# A nanobody against bacterial ferredoxin-thioredoxin reductase

The starting design was a nanobody (VHH) lying across a helix and the neighbouring strands of a bacterial ferredoxin-thioredoxin reductase.

Target sequence: MNTEKPMLYALSTCSHCKSTKKLLNDCNVEYDYVEVDDLEGEERKAILEDIKALNPRCSFPTIKIKDTVIVGYKEKEIKAALGITE

Starting nanobody: EVQLVESGGGVVQPGGSLRLSCAASGFTFSNNPMYWYRQAAGIERELIAAILSFGRTYYVDSVKGRFTISRDNSENTMYLQMNSLRAEDTGLYYCARLDPRSSRDPGGGPKFSWGQGTLVTVSS

Co-folded model of the target and the binder:
Amino acid sequence: MNTEKPMLYALSTCSHCKSTKKLLNDCNVEYDYVEVDDLEGEERKAILEDIKALNPRCSFPTIKIKDTVIVGYKEKEIKAALGITE
Amino acid sequence: EVQLVESGGGVVQPGGSLRLSCAASGFTFSNNPMYWYRQAAGIERELIAAILSFGRTYYVDSVKGRFTISRDNSENTMYLQMNSLRAEDTGLYYCARLDPRSSRDPGGGPKFSWGQGTLVTVSS
Repeated sequence: MNTEKPMLYALSTCSHCKSTKKLLNDCNVEYDYVEVDDLEGEERKAILEDIKALNPRCSFPTIKIKDTVIVGYKEKEIKAALGITE
Repeated sequence: EVQLVESGGGVVQPGGSLRLSCAASGFTFSNNPMYWYRQAAGIERELIAAILSFGRTYYVDSVKGRFTISRDNSENTMYLQMNSLRAEDTGLYYCARLDPRSSRDPGGGPKFSWGQGTLVTVSS
């Protein structure tokens, strides 16, 4: 299956990250995610650099939907990137 | 299913160069950071370089200035150009992808998917 899923970069304790997950779940959207606090050492460093390339502030949540990157919990922008109108 | 296949390893003299390739399939290559690891005999695998989804690169200090990681998203291939090779660079070189957690199976990740490795021997 070649369907591209949203990619969510998160921290496990971040409230806005939880809100983003809830939004995606409520919209029945399957997504992939990485909780950066699950990683350590050089792997965490590398992932943080990837996040900085998308979001220079390296803040959470950061979600990539196709070619669109959304920083923070922004319901309207996230729905628009998913192609959901309301 | 994720598949990673390394190639380009061989025997080279100190100061020489090799270019490794990693052919990838089973995922959207362009959206994934990719990694090179190496493993010397009797030692745990160590991360040496990463190339991020937008092309930024990361190197550990021991290879900075000598190794260059790159990717060709149209060919689903990652490369490692290794210059100024030293005896301590001898080892099995792996490409890797960090498999993310899935909203459908949050207990299933994160974990790494690995290739089979390609052997690099730096010997006079």

Numbering is sequential along each chain, with no antibody scheme. The binder's CDR2, with parts of CDR1 and the framework, covered an acidic helical stretch of the target from Glu42 to Leu54. In CDR3, Arg101 and Ser103 formed backbone hydrogen bonds with target Tyr33 and Tyr31, while Arg101 and Arg104 made salt bridges to target Asp38 and Glu30.

All structures and effects described here came from computation, with nothing measured at the bench. Each trial edited the best binder so far, called the reference, and was compared with it.

## The CDR3 loop and the edge of CDR2

Trial 1 combined p.Arg56Glu with p.Arg104Tyr, and predicted affinity fell. Binder Arg56 had rested on target Ala53, and Arg104 had paired with target Glu30, although it also lay near the positive Lys5. The variant could not be placed reliably, so its contacts were unknown. Trading positive charges for an acid and an aromatic ring plausibly suited this acidic surface poorly.

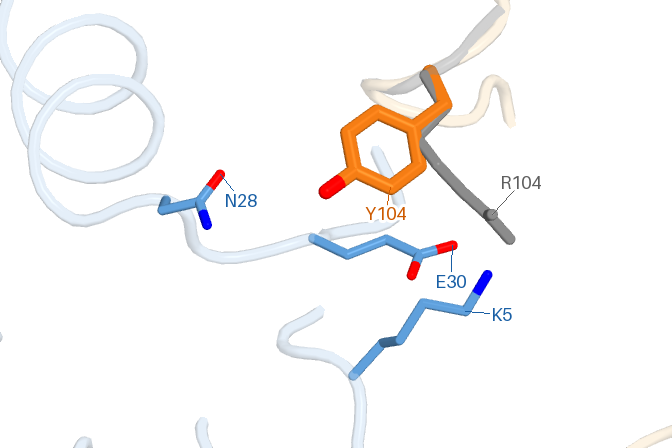
The edit p.Arg104Tyr near target Lys5, Asn28 and Glu30, with the old side chain gray, the new one orange and target residues blue. Here and below, any dashes link polar atoms that lie close in one sampled model; some don't hold up in repeat predictions, and the text doesn't count them.

In trial 2, p.Pro106Ala underperformed in silico. Binder Pro106 had only grazed target Tyr33, and the alanine variant had no dependable pose. With so little direct contact to lose, the proline may have mattered by restricting the shape of CDR3.

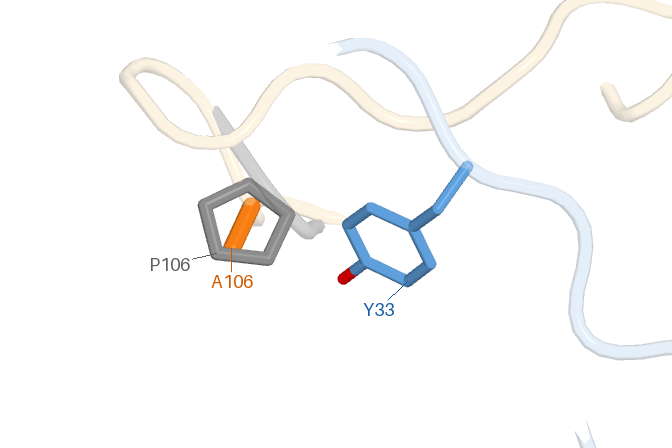
The edit p.Pro106Ala beside target Tyr33.

## The face of the target helix

Trial 3 introduced p.Leu52Phe and p.Gly107Asp, and the modelled interaction got stronger. Binder Leu52 had lain against target Glu49 and Asp50, whereas Phe52 covered Ala46 and Asp50. A broad ring over a small alanine is a reasonable hydrophobic fit, and may have outweighed the loss of binder Pro33's packing on target Asp50. Position 107 had no lasting target contact in either form, though an indirect contribution could not be excluded. Both edits entered the reference.

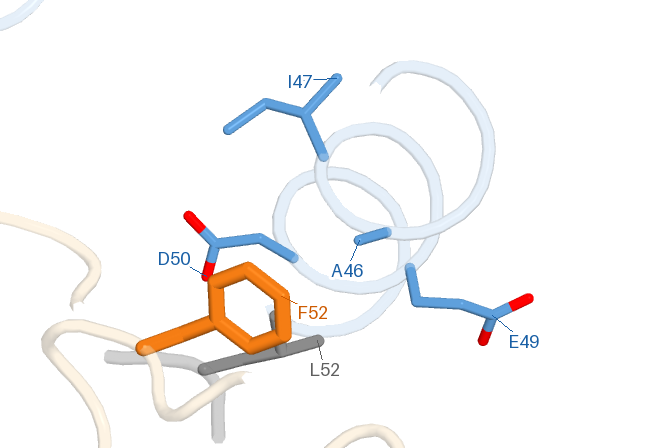
The edit p.Leu52Phe with target Ala46, Ile47, Glu49 and Asp50.

With p.Pro33Met alone, trial 4 was predicted to bind more tightly. The CDR1 proline had only skimmed target Ile47 and Asp50, while methionine settled against Ile47. Its longer, flexible side chain probably reached nonpolar surface that proline could not cover. Met33 was carried forward.

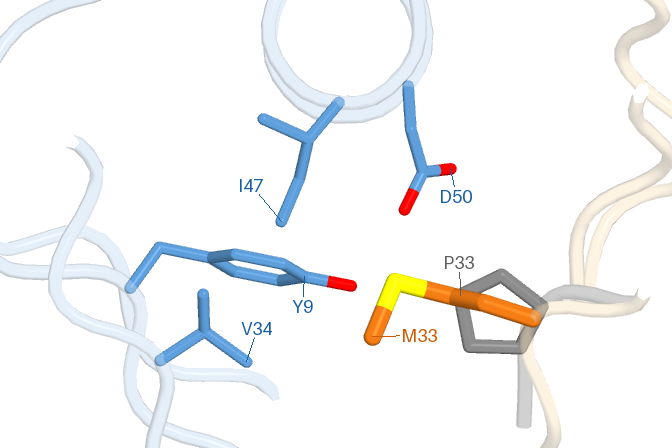
The edit p.Pro33Met with target Tyr9, Val34, Ile47 and Asp50.

## CDR2 along the helix, CDR3 beside the strand

Trial 5 paired p.Phe54Ile with p.Ser102Val and was less likely to bind, by the model. Binder Phe54 had leaned on target Leu54 and Lys64, but isoleucine met Ala53 instead. Binder position 102 stayed in marginal contact around target Tyr31 to Tyr33. Gains elsewhere, including a hydrogen bond from binder Asn31 to target Glu4, did not compensate, and the contacts did not show which edit was responsible.

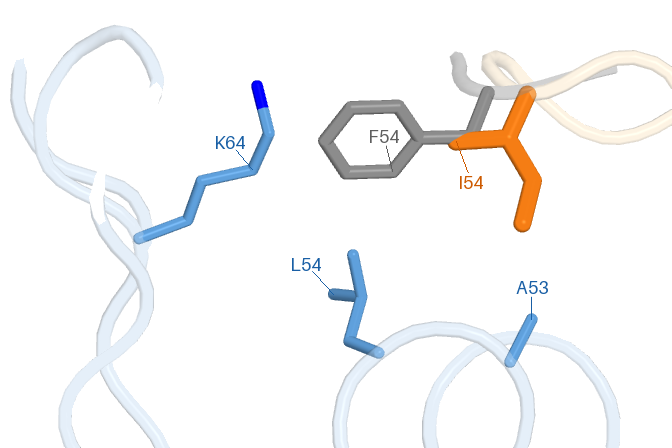
The edit p.Phe54Ile with target Ala53, Leu54 and Lys64.

After p.Tyr58Glu and p.Ser102His in trial 6, predicted affinity fell sharply. Binder Tyr58 had hydrogen-bonded to target Glu42 and stretched along Lys45, Ala46 and Glu49. Glutamate gave that up and put a negative charge near target Glu49, while framework Tyr37 and Val60 lost their contacts with target Glu43 and Glu42. Binder His102 remained peripheral, so lost packing and repulsion at position 58 seemed the likelier cause.

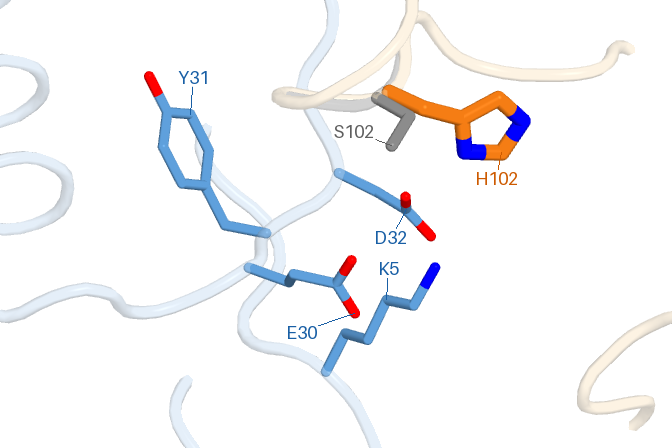
The edit p.Ser102His with target Lys5, Glu30, Tyr31 and Asp32.

Trial 7, carrying p.Arg56Ser and p.Asp99Ile, outperformed the reference in silico. Binder Arg56 had made a salt bridge with target Glu49 and touched Ala53, whereas serine hydrogen-bonded to Asp50. Nearby, binder Ser53 gained a hydrogen bond to target Lys64, and Phe54 reached target Asp67 and Val69. The smaller residue may have let CDR2 settle differently. Binder position 99 made no persistent target contact before or after, but could have affected loop shape. Both edits were kept.

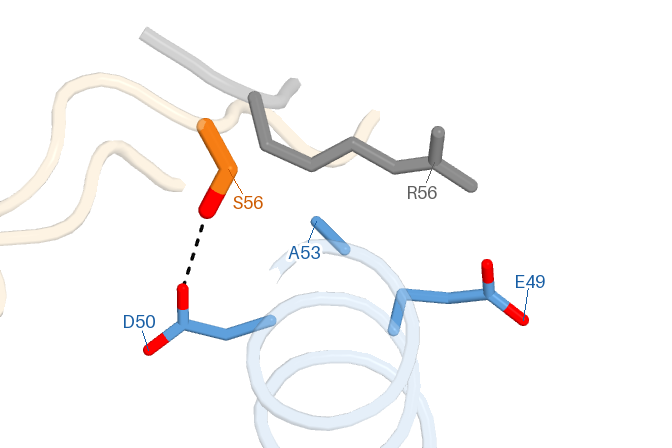
The edit p.Arg56Ser with target Glu49, Asp50 and Ala53.

Trial 8 made the edits p.Phe52Asn and p.Ser56Gln, and the modelled interaction got much weaker. Binder Asn52 hydrogen-bonded to target Asp50 but lacked the ring's packing on Ala46 and Ile47. Binder Gln56 rested on target Ala53 without serine's bond to Asp50, and the bond from binder Ser53 to target Lys64 also disappeared. A new polar contact apparently could not replace the hydrophobic cover and the earlier hydrogen bonds.

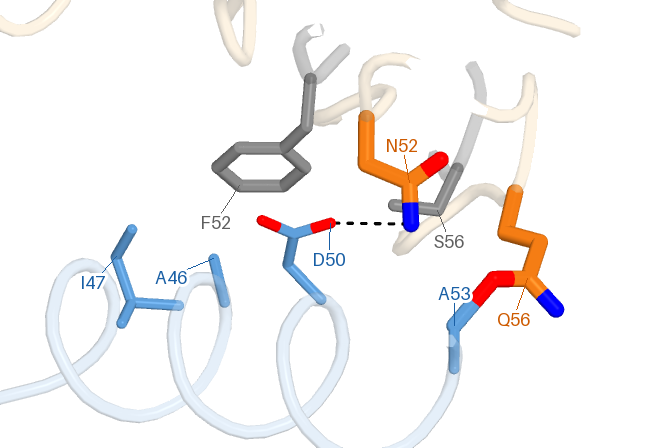
The edits p.Phe52Asn and p.Ser56Gln with target Ala46, Ile47, Asp50 and Ala53.

## The strand edge and the acidic side chains

With p.Ser103Asp and p.Arg104Val, trial 9 was predicted to bind far more weakly. Binder Ser103 had packed against target Tyr31 and bonded to its backbone through both main chain and hydroxyl, while Arg104 had paired with target Glu30. Neither replacement held on to the target. Removing a positive charge and adding a negative one near that glutamate probably helped release this part of CDR3.

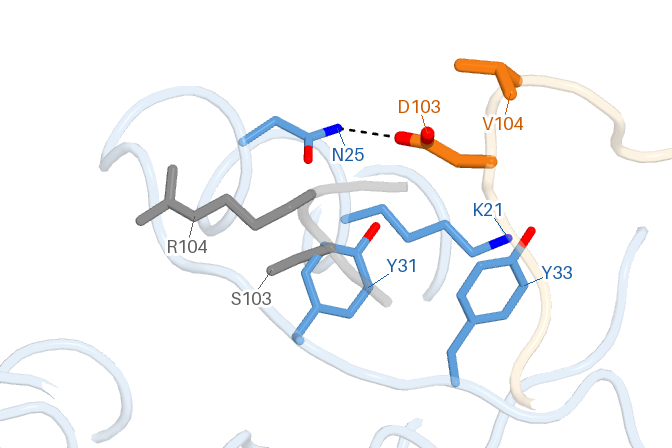
The edits p.Ser103Asp and p.Arg104Val, with the old binder laid onto the new pose, and target Lys21, Asn25, Tyr31 and Tyr33.

Trial 10 brought together p.Tyr58Arg and p.Arg104Ser and underperformed by a wide margin in silico. Binder Arg58 formed a salt bridge with target Glu49 and touched Ala53, but lost tyrosine's bond to Glu42 and its packing on Lys45 and Ala46. Binder Ser104 scarcely reached target Glu30. The new charge pair evidently did not offset the combined losses, whose shares could not be separated.

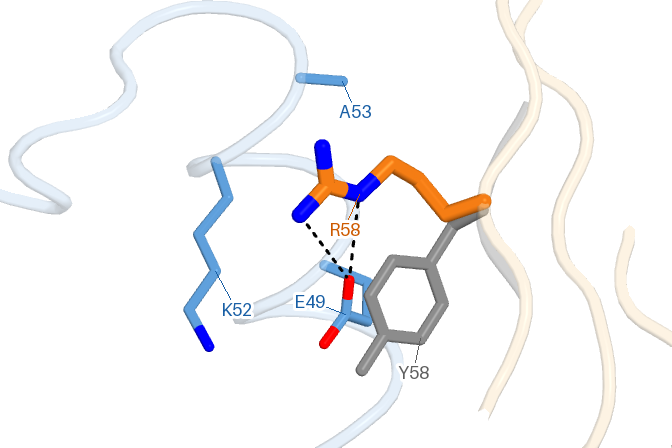
The edit p.Tyr58Arg, with the old binder superposed on the new pose, and target Glu49, Lys52 and Ala53.

In trial 11, p.Ser53Asn and p.Ser103Phe left the design much less likely to bind, by the model. Binder Ser53 had hydrogen-bonded to target Lys64, and Ser103 to the backbone of target Tyr31. No trustworthy pose emerged, so disruption of those bonds by larger side chains was only a possible explanation.

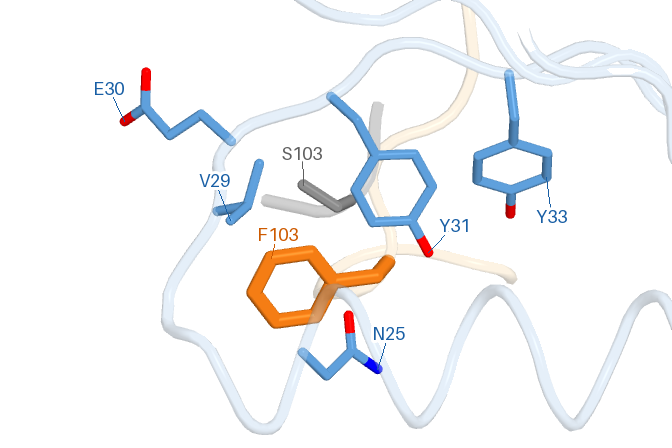
The edit p.Ser103Phe with target Asn25, Val29, Glu30, Tyr31 and Tyr33.

## Around the main contacts

Trial 12 tested p.Tyr35Phe with p.Pro106Leu, and predicted affinity dropped. Binder position 35 went from brushing target Ile47 to brushing Ala46, and Leu106 lost proline's faint contact with target Tyr33. Binder Met33 also stopped packing against target Ile47. The direct contacts explained little, but an effect on loop shape would fit both this result and the earlier alanine at position 106.

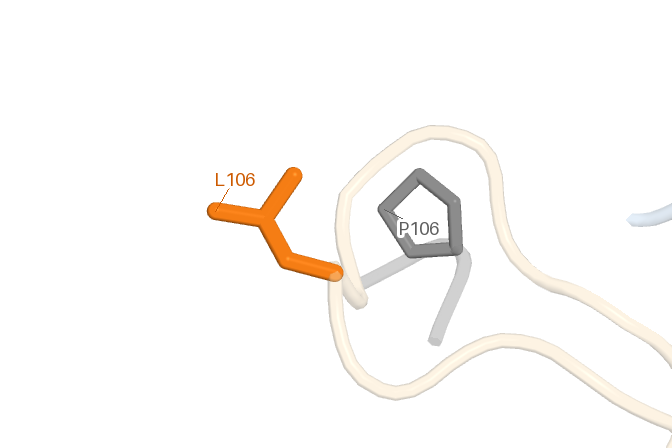
The edit p.Pro106Leu, with the old binder laid onto the new pose and no target residue close enough to draw.

The edits in trial 13 were p.Phe54His and p.Ser102Val, and the modelled interaction weakened. Binder His54 stayed against target Leu54 and Lys64 but no longer reached Asp67 or Val69, and binder Ser53 lost its bond to target Lys64. Val102 again made only glancing contact. Because trial 5 also contained that valine, neither result showed that the binder needed phenylalanine at position 54.

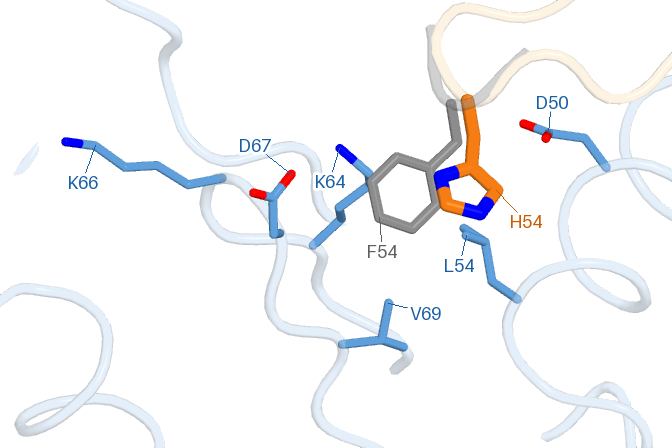
The edit p.Phe54His with target Asp50, Leu54, Lys64, Lys66, Asp67 and Val69.

## Where CDR2 and CDR3 meet the target

Trial 14 made p.Ser103Phe on its own, and the design was predicted to bind much more weakly. Binder Phe103 kept the main-chain bond with target Tyr31 and packed against Asn25, Glu30 and Tyr31, but had no hydroxyl to offer that backbone. More distant contacts slipped too, including binder Ser30 with target Glu4 and binder Met33 with target Met7. This isolated edit suggested that a small hydrogen-bonding side chain was worth more here than added contact area.

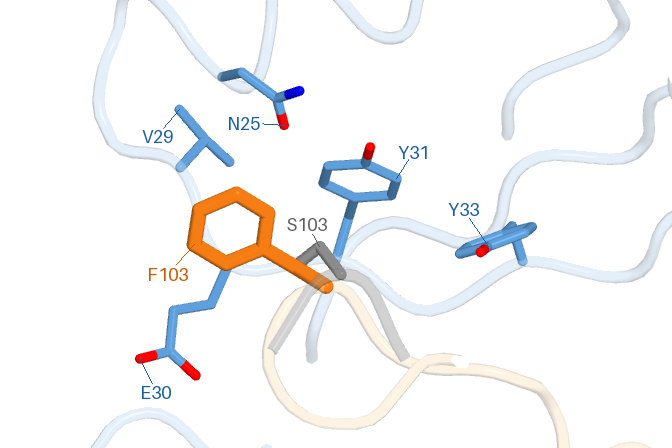
The edit p.Ser103Phe beside target Asn25, Val29, Glu30, Tyr31 and Tyr33.

When trial 15 combined p.Phe52Asn and p.Pro110Ala, predicted affinity fell steeply. Binder Asn52 again bonded to target Asp50 while giving up Ala46 and Ile47. Binder Pro110 had sat against target Asp38, which alanine hardly touched. Together with trial 8, this pointed to the value of a hydrophobic residue at position 52, although asparagine was never tried alone.

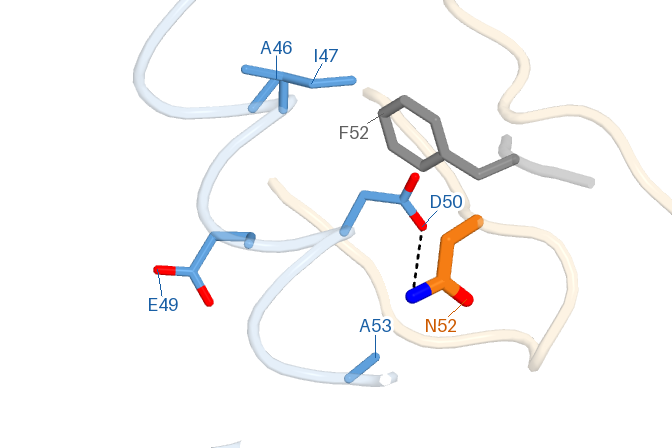
The edit p.Phe52Asn with target Ala46, Ile47, Glu49, Asp50 and Ala53.

Trial 16, with p.Phe54Arg and p.Arg101Glu, greatly underperformed in silico. Binder Glu101 preserved the backbone pairing with target Tyr33 and even added a hydrogen bond to it. However, arginine's salt bridge to target Asp38 gave way to a negative charge near both Glu35 and Asp38. Binder Arg54 retained packing only on target Leu54. The charge reversal was the most obvious suspect, though both edits may have contributed.

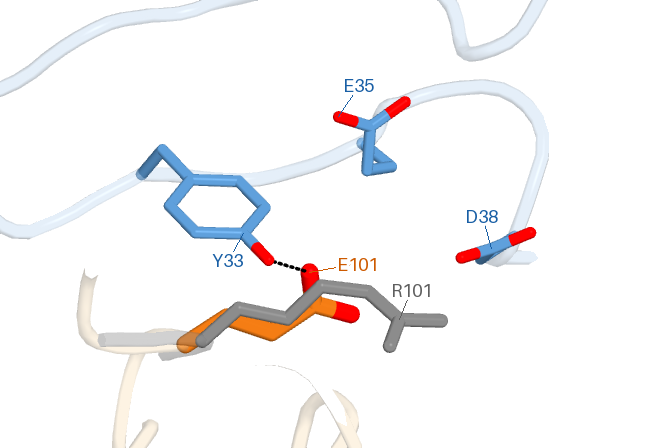
The edit p.Arg101Glu with target Tyr33, Glu35 and Asp38.

Trial 17 paired p.Phe54Ser with p.Leu98Phe, and predicted affinity rose. Binder Leu98 had been only loosely in touch with target Leu39 and Ile47, whereas Phe98 packed against Val34 and Leu39. Binder Ser54 surrendered the old ring's packing, and the hydrogen bonds to target Glu4 and Lys64 were lost, as was binder Phe112's contact with target Glu43. Better filling of the nonpolar patch by Phe98 plausibly outweighed those losses, but neither edit was isolated. Both were kept.

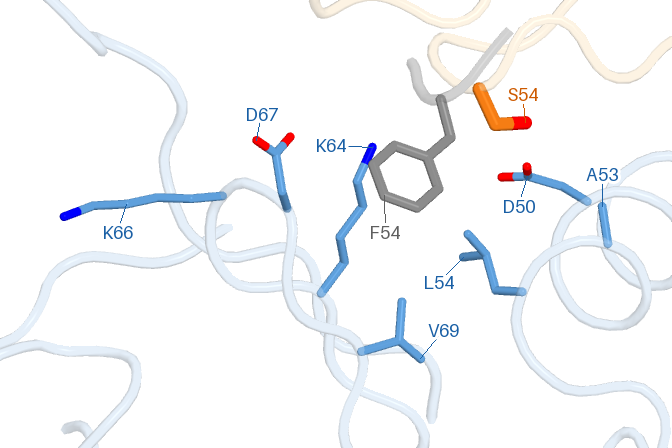
The edit p.Phe54Ser with target residues including Asp50, Ala53, Leu54 and Lys64.

## The whole interface

The design from trial 17 was the best overall, with a confidently modelled interface, and was predicted to bind far more tightly than the start. It carried p.Pro33Met, p.Leu52Phe, p.Phe54Ser, p.Arg56Ser, p.Leu98Phe, p.Asp99Ile and p.Gly107Asp.

Final nanobody: EVQLVESGGGVVQPGGSLRLSCAASGFTFSNNMMYWYRQAAGIERELIAAIFSSGSTYYVDSVKGRFTISRDNSENTMYLQMNSLRAEDTGLYYCARFIPRSSRDPDGGPKFSWGQGTLVTVSS

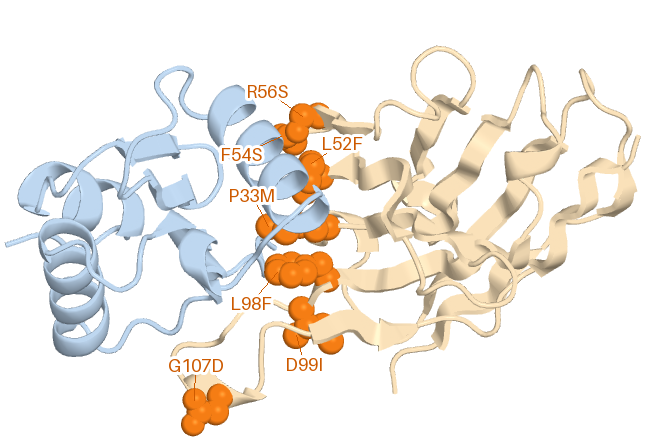
The final complex, with the target pale blue, the binder pale orange and side chains that differ from the start as orange spheres.

The predictions favored substantial hydrophobic side chains over the target's nonpolar patch: binder Met33 against target Met7, Tyr9 and Ile47, Phe52 against target Ala46 and Ile47, and Phe98 against target Val34 and Leu39. Of these, only the methionine's benefit was shown in isolation. They also favored keeping binder Tyr58, whose ring lay along the helix while it hydrogen-bonded to target Glu42.

At the strand edge, the preferred CDR3 paired its backbone with target Tyr31 and Tyr33, kept a small serine at 103, and offered Arg101 and Arg104 to target Asp38 and Glu30. Binder Pro106 appeared worth retaining despite its slight contact, as did Pro110 on weaker evidence. In CDR2, serine fitted at 56, and the ring at 54 was dispensable, at least alongside Phe98.

The predictions argued against acidic residues at binder positions 58 and 101, where they faced the target's own acids, against bulk at 103, and against trading the rings at 52 and 58 for a hydrogen bond or salt bridge. Overall, they favored a binder that covered the nonpolar patch while keeping CDR3's backbone pairing and positive charges intact.